The binder covers a largely helical surface of a eukaryotic 14-3-3 domain-containing protein, where tyrosines and aliphatic side chains lie among charged residues. It is a 79-residue minibinder of four helices. All structures described here, and all judgments of whether a substitution helps, harms or preserves binding, come from computation rather than measurement.

Target sequence: MSSHHQTCQKKYSVVKVPDGKMKHRAIQSYGEKSQFFMNEKKEENKGGEDKLKMIREYRQMVETELKLICCDILDVLDKHLIPAANTGESKVFYYKMKGDYHRYLAEFATENDRKEAAENSLVAYKAASDIAMTELPPTHPIRLGLALNFSVFSYEILNSPDRACRLAKAAFDDAIAELDTLSEESYKDSTLIMQLLRDNLTLWTSDMQGDGEEQNKEALQDVEDENQ

Starting binder sequence: MSRREAREIALGNGWLLYLLAKAAGLSLEEAWELVEEYFESAKREAEETGLEFSLVFSYFTSKGFLELLRRFKEEAARR

Here is the predicted structure of the unmutated complex.
């Protein structure tokens, strides 16, 4: 028995499961039908109301399915995956995923639904961060990926650019300080995520200078209030 | 792929899909090929339907995640 043989079987049994290919076929089928339908309406009748109705209906179908999928994933996380997690790595991974899926719900929600989803996302990301800081090295790709997504959540959903920058900078700096802990197996993943963290910092710093927003006043208050 | 595209992949659930593929034993290159396939499919869908790329990409990648989680649940139940 060799590790190469087990690795190949693992690749083909889990990732080659048709979820990616099945998703591609289902997505292509919906897209092709929807695009054909939209193009036909454009050519036959230039009544903007009919065209807008079709776009709204397709969007509603996609948003409805996405919400259901997010809820299904969150249910599996809550009932099975998080309770069964027994390593720091698996706990951080599953709590990060819970944060991600609540963030997706928030991205497409409005009003109270968005606020609720954002709160759930924040709680999950904080739980993942607490575990990652004690159980994973700062160069671990899951810890870095958590920091990336948590910082984006802070910037885009919480509208807290200062907190987002602090999260991204802290994660980047901590990883730089311990670069000698990079594993040969994951160093490419880790350095890529570190580059993404720095790219976001550069973009966010440039945007704040040009937009006239006062990052320090608003973001510092929001972050301190939420952390208390 | 540019780093700005990599940023969009990370925002749109692609980094999570990449990490799952790596955990399943795919090489770095194979995991990126999977994510690129989702990315390009979402791009085509968004162009064809007029929906925002971020919505389509989150939709596509979330369907993939659900299937992976369903299989993990089935495997865990056998233990």
């Amino acid at each position: 028995m060799s590790s190469h043989h087990q690795t190949c079987q693992k690749k083909y049994s889990v990732v080659k499961v048709p979820d990616g290919k099945m998703k591609h076929r289902a997505i292509q089928s919906y897209g092709e039908k929807s695009q054909f339908f939209m193009n036909e309406k454009k050519e036959e009748n230039k009544g903007g109301e009919d065209k807008l109705k079709m776009i709204r209906e397709y969007r509603q179908m996609v948003e409805t399915e996405l919400k259901l999928i997010c809820c299904d994933i969150l249910d599996v996380l809550d009932k099975h995956l998080i309770p069964a997690a027994n390593t720091g790595e698996s706990k951080v991974f599953y709590y990060k995923m819970k944060g991600d899926y609540h963030r997706y719900l928030a991205e497409f929600a409005t009003e109270n639904d968005r606020k609720e989803a954002a709160e759930n996302s924040l709680v999950a990301y904080k739980a993942a961060s607490d575990i990652a800081m004690t159980e994973l090295p700062p160069t671990h790709p899951i810890r870095l990926g958590l920091a990336l997504n948590f910082s984006v959540f802070s910037y885009e959903i919480l509208n807290s650019p200062d907190r987002a920058c602090r999260l991204a900078k802290a994660a980047f700096d901590d990883a730089i300080a311990e670069l000698d802990t990079l594993s040969e197996e994951s160093y490419k993943d880790s350095t890529l995520i570190m580059q993404l963290l720095r790219d976001n910092l550069t973009l966010w710093t440039s945007d704040m200078q040009g937009d006239g927003e006062e990052q320090n006043k608003e973001a510092l208050q929001d972050v301190e209030d939420e952390n208390q | 792929m540019s780093r700005r595209e990599a940023r969009e992949i990370a925002l749109g659930n692609g980094w999570l899909l990449y990490l799952l593929a790596k955990a399943a034993g795919l090489s770095l290159e194979e995991a990126w090929e999977l994510v690129e396939e989702y990315f390009e499919s979402a791009k085509r869908e968004a162009e064809e339907t007029g929906l925002e790329f971020s919505l389509v990409f989150s939709y596509f990648t979330s369907k993939g995640f659900l299937e992976l989680l369903r299989r993990f649940k089935e495997e865990a139940a056998r233990r």

Substitutions always refer to the binder. Each variant is made from and compared with the reference, the best design so far, which is initially the starting binder.

## Variant 1: positions 10, 20 and 51

Together, A10→N, L20→V and L51→K leave the predicted hold on the target far looser. In the reference, binder A10 grazes target L148, N149 and L196, binder L20 rests against target F93, and the binder's loop residue L51 meets target Y58 and R59. The variant cannot be placed reliably. A lysine beside target R59 could be repelled, but no substitution can be singled out.

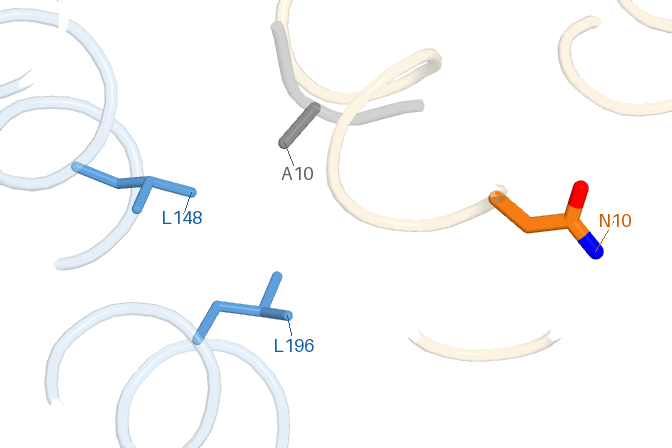
A10→N near target L148 and L196, with the variant laid onto the earlier pose, the old side chain gray, the new one orange and target residues blue. Only one of the repeated predictions is pictured each time, with dashes for its possible hydrogen bonds; the text counts only contacts that most of the models share.

## Variant 2: positions 6 and 52

Introducing A6→M and E52→Q brings a decline in predicted binding. Binder A6 originally sits against target L196, and binder E52 forms a salt bridge with target R59. Methionine may crowd the first site and glutamine removes the charge at the second, but without a dependable pose neither explanation is established.

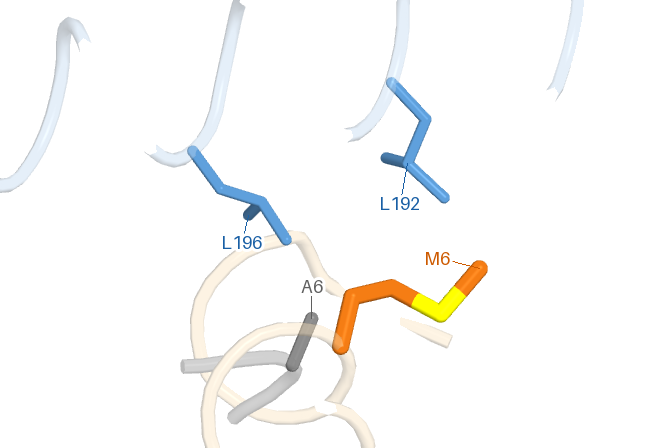
A6→M with target L192 and L196.

## Variant 3: position 13

With N13→L, predicted binding stays put. The asparagine in helix 2 hydrogen-bonds to target Y101 and Y104, whereas leucine simply lies against both. Nonpolar contact may compensate for the lost polar interactions. Like other variants that bring no improvement, this one is not carried forward.

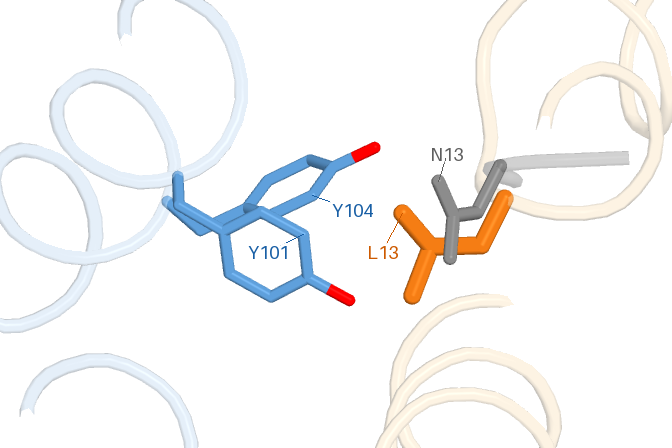
N13→L beside target Y101 and Y104.

## Variant 4: position 49

T49→N leaves the modelled hold about as it was. Although the binder shifts, asparagine in helix 3 touches target Y58 as threonine does, suggesting that either small polar side chain serves here.

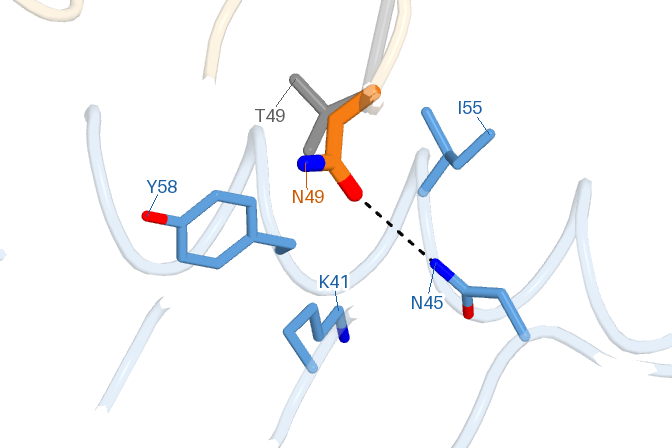
T49→N near target I55 and Y58, with the old binder laid onto the new pose.

## Variant 5: position 63

Introducing K63→M produces a decline in computed binding. The lysine in helix 4 leans on target I69, and the variant has no reliable placement. Methionine should also suit an isoleucine neighbor, so that contact does not explain the loss; the positive charge may matter.

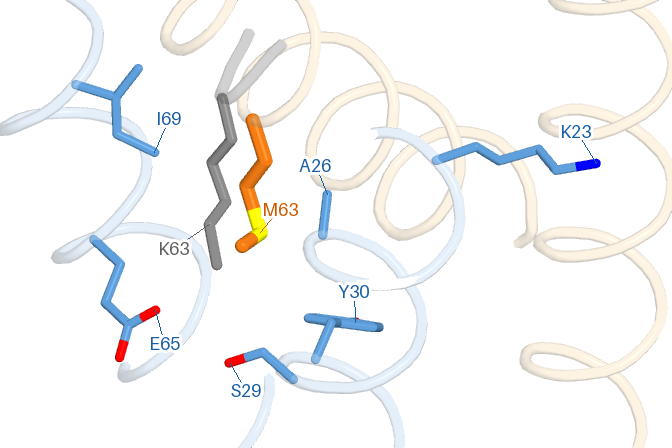
K63→M with target residues including E65 and I69.

## Variant 6: positions 18, 45 and 63

When Y18→D, E45→W and K63→W are combined, predicted binding goes down sharply. In the reference, binder Y18 and E45 hydrogen-bond to target D189 and Y58, respectively, and binder K63 touches target I69. No trustworthy pose emerges for the variant. Aspartate could repel target D189, and the tryptophans may be hard to accommodate, but these effects are not separated.

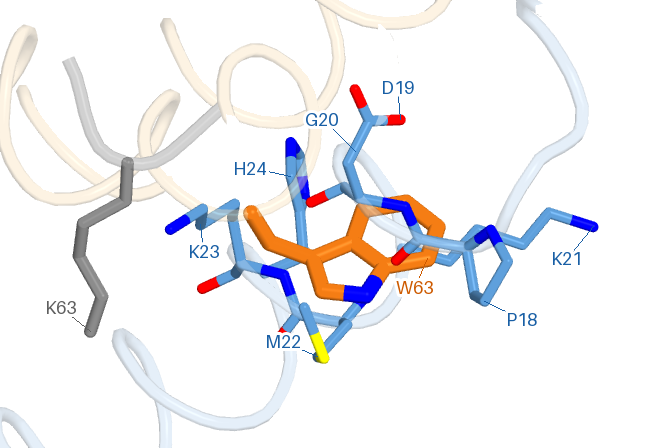
K63→W near target P18 through H24, with the variant laid onto the earlier pose.

## Variant 7: position 3

R3→L leaves the predicted hold essentially unchanged. The arginine in helix 1 hydrogen-bonds to target Q195 and pairs with target D199; leucine instead meets target L196. The binder also moves, bringing its L34, Y38 and T49 against target K23, I27 and M38, respectively, which may offset the lost polar contacts.

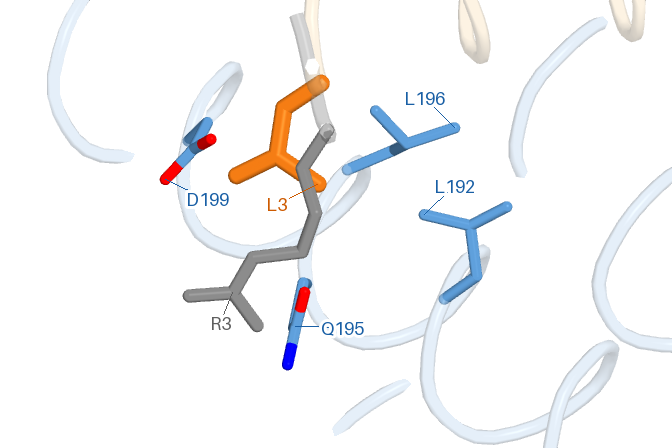
R3→L with target L192, Q195, L196 and D199.

## Variant 8: position 48

Introducing E48→H yields no appreciable shift in predicted binding. Neither side chain at this helix 3 position engages the target consistently. The pose changes and contacts appear elsewhere, including a salt bridge from binder R7 to target E156, without a net benefit.

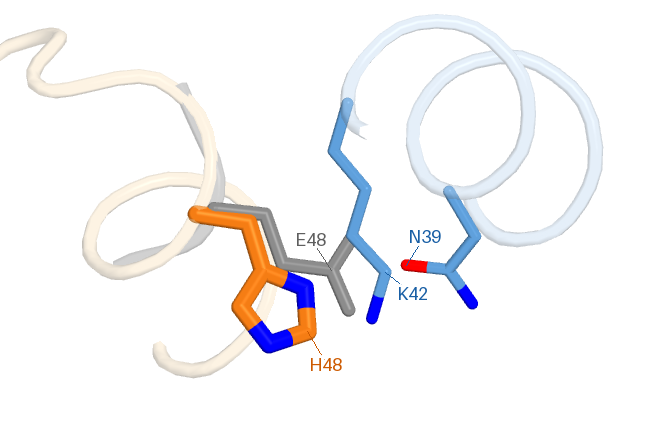
E48→H near target N39 and K42, with the old binder laid onto the new pose.

## Variant 9: position 62

With S62→R, computed binding falls steeply. The serine in helix 4 sits against target Y101 and hydrogen-bonds to it, while the arginine variant cannot be positioned with confidence. A long, charged side chain probably does not fit the space that serine occupies. The starting binder remains the reference.

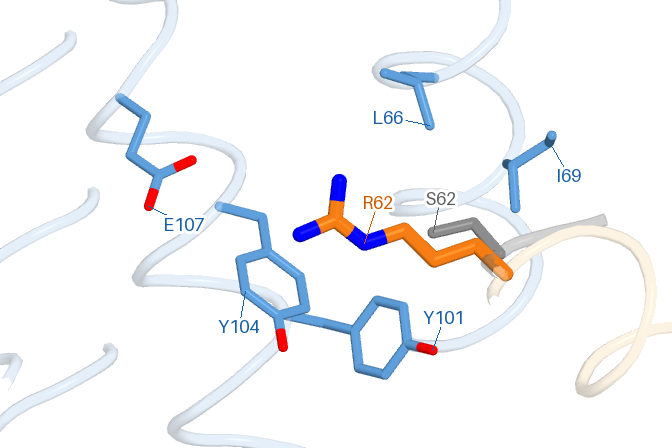
S62→R among target L66, I69, Y101, Y104 and E107.

## Variant 10: positions 16, 41 and 73

L16→H, S41→E and K73→A together leave the predicted hold tighter, and this variant becomes the reference. Binder L16 contacts target F93, M97 and D100; histidine contacts target M97, D100 and Y101 and adds a hydrogen bond to the aspartate. A polar ring plausibly suits that carboxylate better than leucine does.

Binder E41 reaches target I27, where serine had no stable partner, and binder A73 retains the contact with target H80. In the shifted pose, binder R70 pairs with target D72, while binder L55 and S62 lose their packing against target F108 and Y101, respectively. The gain cannot be assigned to one substitution.

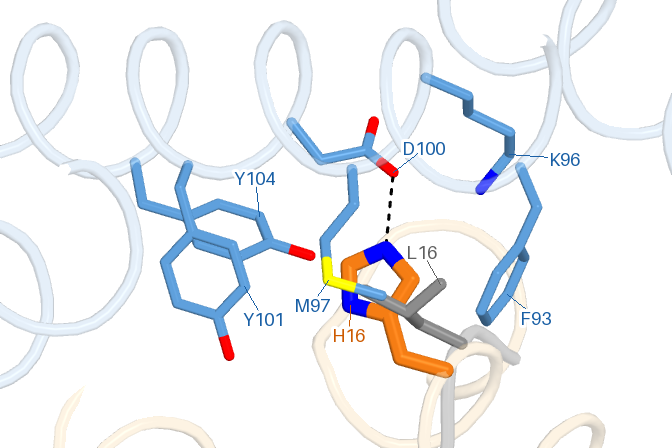
L16→H among target F93, M97, D100, Y101 and Y104.

## Variant 11: position 65

Introducing F65→V gives a large improvement in predicted binding and is carried forward. Phenylalanine in helix 4 touches target I73, M97 and Y101, whereas valine keeps only I73. As the binder resettles, its H16 gains a hydrogen bond to target Y101, and its Y38 and E41 meet target V17, although its A24 leaves target V15. The smaller side chain may let the surrounding interface seat better, even while covering less of the target itself.

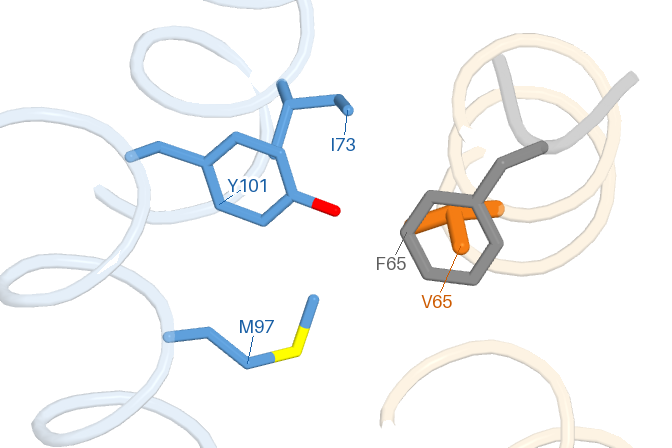
F65→V with target I73, M97 and Y101.

## Variant 12: positions 20 and 28

When L20→S and L28→Y are made, modelled binding stays level. Serine only brushes target F93 and M97, giving up leucine's firmer contact with the phenylalanine. Tyrosine lies against target K188 and D189, in a region that binder L28 scarcely reaches. A loss and a gain may cancel, or both may be minor.

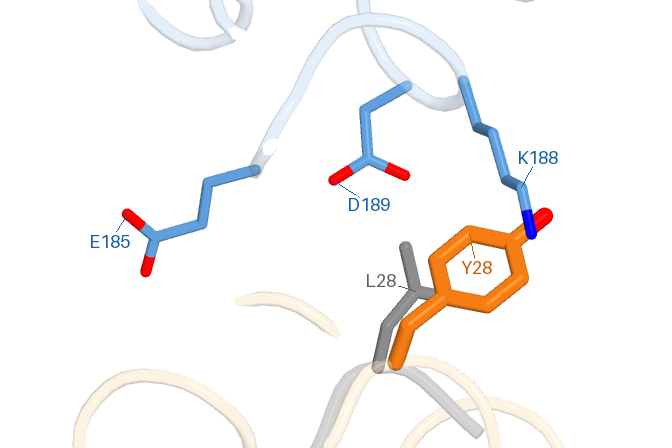
L28→Y beside target E185, K188 and D189.

## Variant 13: positions 13 and 39

N13→P with F39→R tightens the predicted hold, and both enter the reference. Proline stays against target Y101 and Y104 without asparagine's hydrogen bonds, and the adjusted pose brings binder L11 against target N149. Binder position 39 has no persistent target contact before or after. Proline may steady the start of helix 2 while offering its ring to the tyrosines, but an indirect contribution from the arginine cannot be excluded.

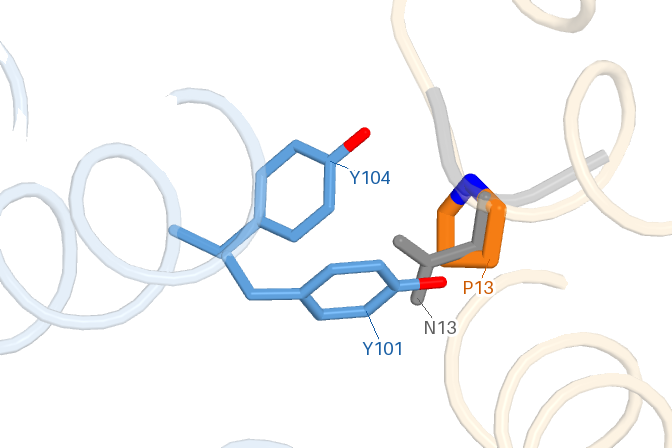
N13→P beside target Y101 and Y104.

## Variant 14: position 71

Introducing R71→Q brings no clear change in computed binding. Arginine only skims target S13 and V14, while glutamine contacts target Y12 and S13 and hydrogen-bonds to the latter's backbone. Binder E75 also reaches target K11. These additions near the target's N-terminus apparently contribute little.

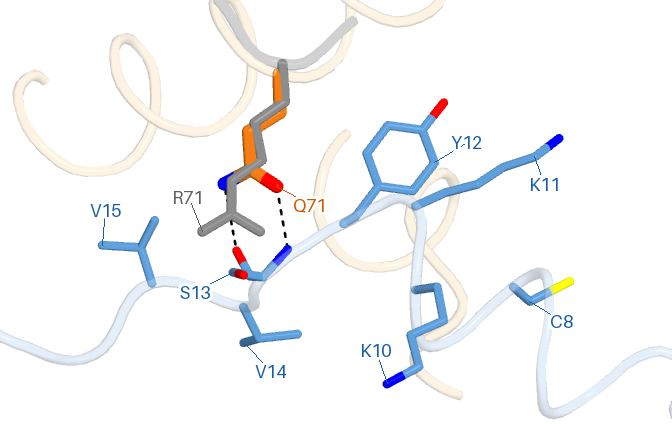
R71→Q with target K11, Y12, S13 and V14.

## Variant 15: positions 7 and 59

With R7→Q and Y59→N, predicted binding holds steady. Glutamine preserves arginine's contact with target L196 and hydrogen bond to target N200. Asparagine keeps tyrosine's contact with target V62 and hydrogen bond to target E65, but loses target M22, L66 and I69. A new salt bridge between binder K63 and target E65 may help compensate.

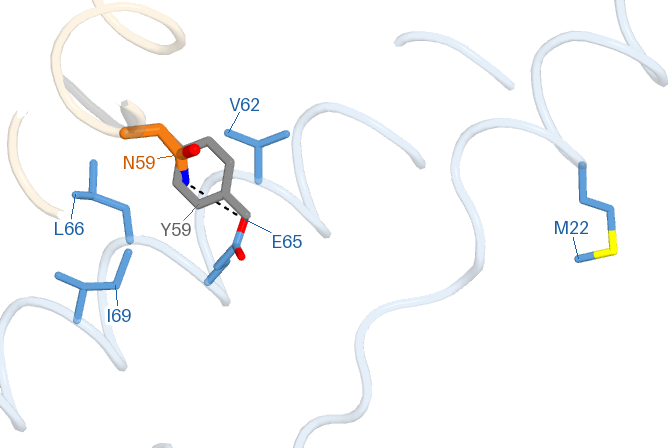
Y59→N among target M22, V62, E65, L66 and I69.

## Variant 16: position 45

E45→I leaves the computed hold much as it was. This helix 3 position exchanges a hydrogen bond to target Y58 for nonpolar contact with target I27. The pose shifts, and binder E41, Y59 and F60 pick up target H24, I27 and K23, respectively. The two arrangements appear comparably favorable.

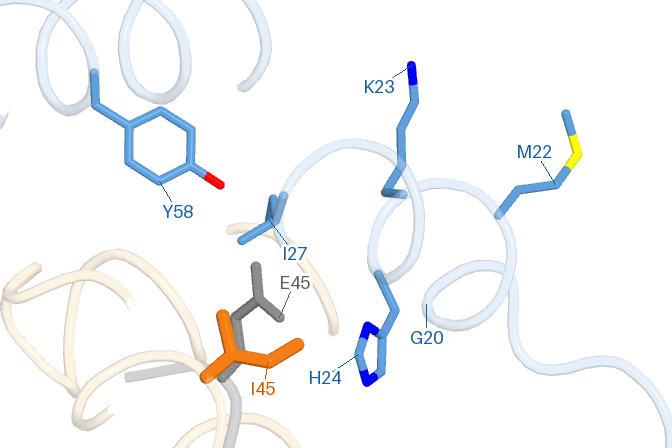
E45→I with target K23, H24, I27 and Y58.

## Variant 17: positions 15, 38 and 68

Introducing W15→Y, Y38→Q and L68→K results in about the same predicted binding. Tryptophan spans target D189, L192 and I193, while tyrosine, in a shifted pose, retains only I193. Binder position 38 gives up target V17, P18 and a hydrogen bond to the backbone of target K16, and binder position 68 gives up target V14. The contacts do not explain why these losses are tolerated.

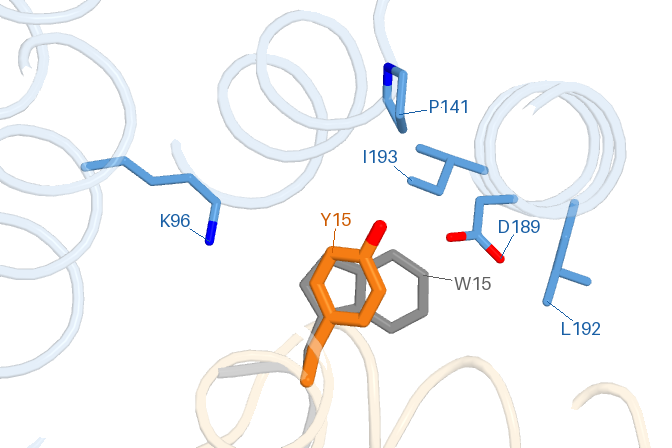
W15→Y near target D189, L192 and I193.

## Variant 18: positions 16 and 59

When H16→M and Y59→L are combined, predicted binding goes down. Methionine keeps histidine's neighbors but cannot reproduce its hydrogen bonds to target D100 and Y101. Leucine stays against target V62, E65 and L66, but loses target M22, I69 and the hydrogen bond to E65. New interactions of binder S62 with target Y101 and binder K63 with target E65 do not make up the difference. Lost hydrogen bonding is a plausible cause, though neither site is tested alone.

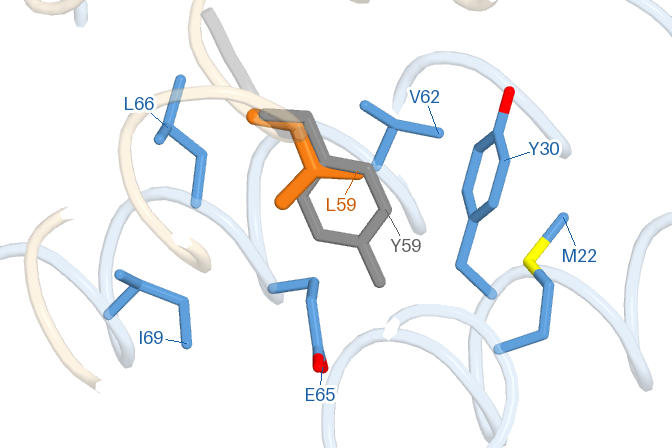
Y59→L among target M22, V62, E65, L66 and I69.

## The final design and the target's preferences

The best design overall is variant 13, which is predicted to bind far better than the start. It carries N13→P, L16→H, F39→R, S41→E, F65→V and K73→A.

Final binder sequence: MSRREAREIALGPGWHLYLLAKAAGLSLEEAWELVEEYREEAKREAEETGLEFSLVFSYFTSKGVLELLRRFAEEAARR

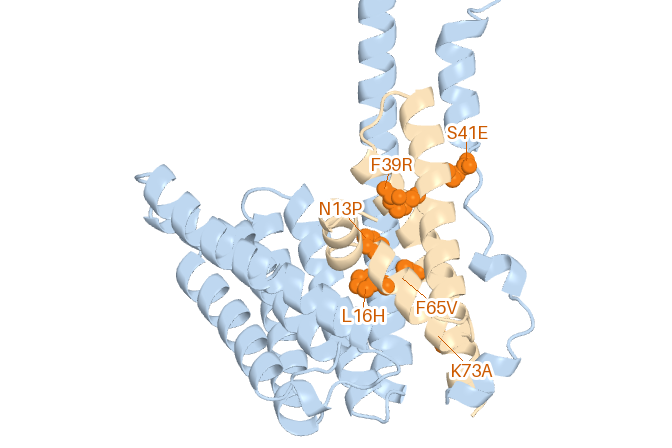
The final complex, with the target pale blue, the binder pale orange and side chains that differ from the start as orange spheres.

The predictions favor a close fit around target M97, D100, Y101 and Y104. The clearest preference is for compact valine over phenylalanine at binder position 65, against target I73. Hydrogen-bonding histidine at binder position 16 and proline at 13 also appear favorable, although their support comes from combined substitutions.

Around this center, the modelled interface uses nonpolar side chains: binder L11 against target L148 and V152, binder L19 and L20 against target F93, binder L51 and L55 against target V62, and binder L66 and L69 against target I73. Binder R3, K22, E52 and R70 supply complementary charges for target D199, D189, R59 and D72, respectively, though the first pairing is replaceable in the starting binder. Binder position 59 appears to suit a hydrogen-bond donor for target E65, whether tyrosine or asparagine.

The predictions argue against replacing small serine with arginine at binder position 62, or lysine with methionine at 63. Less certainly, they discourage placing like charges beside target R59 or D189. Extra peripheral contacts alone bring little predicted benefit; the favored binder matches side-chain size and polarity to the center of the site.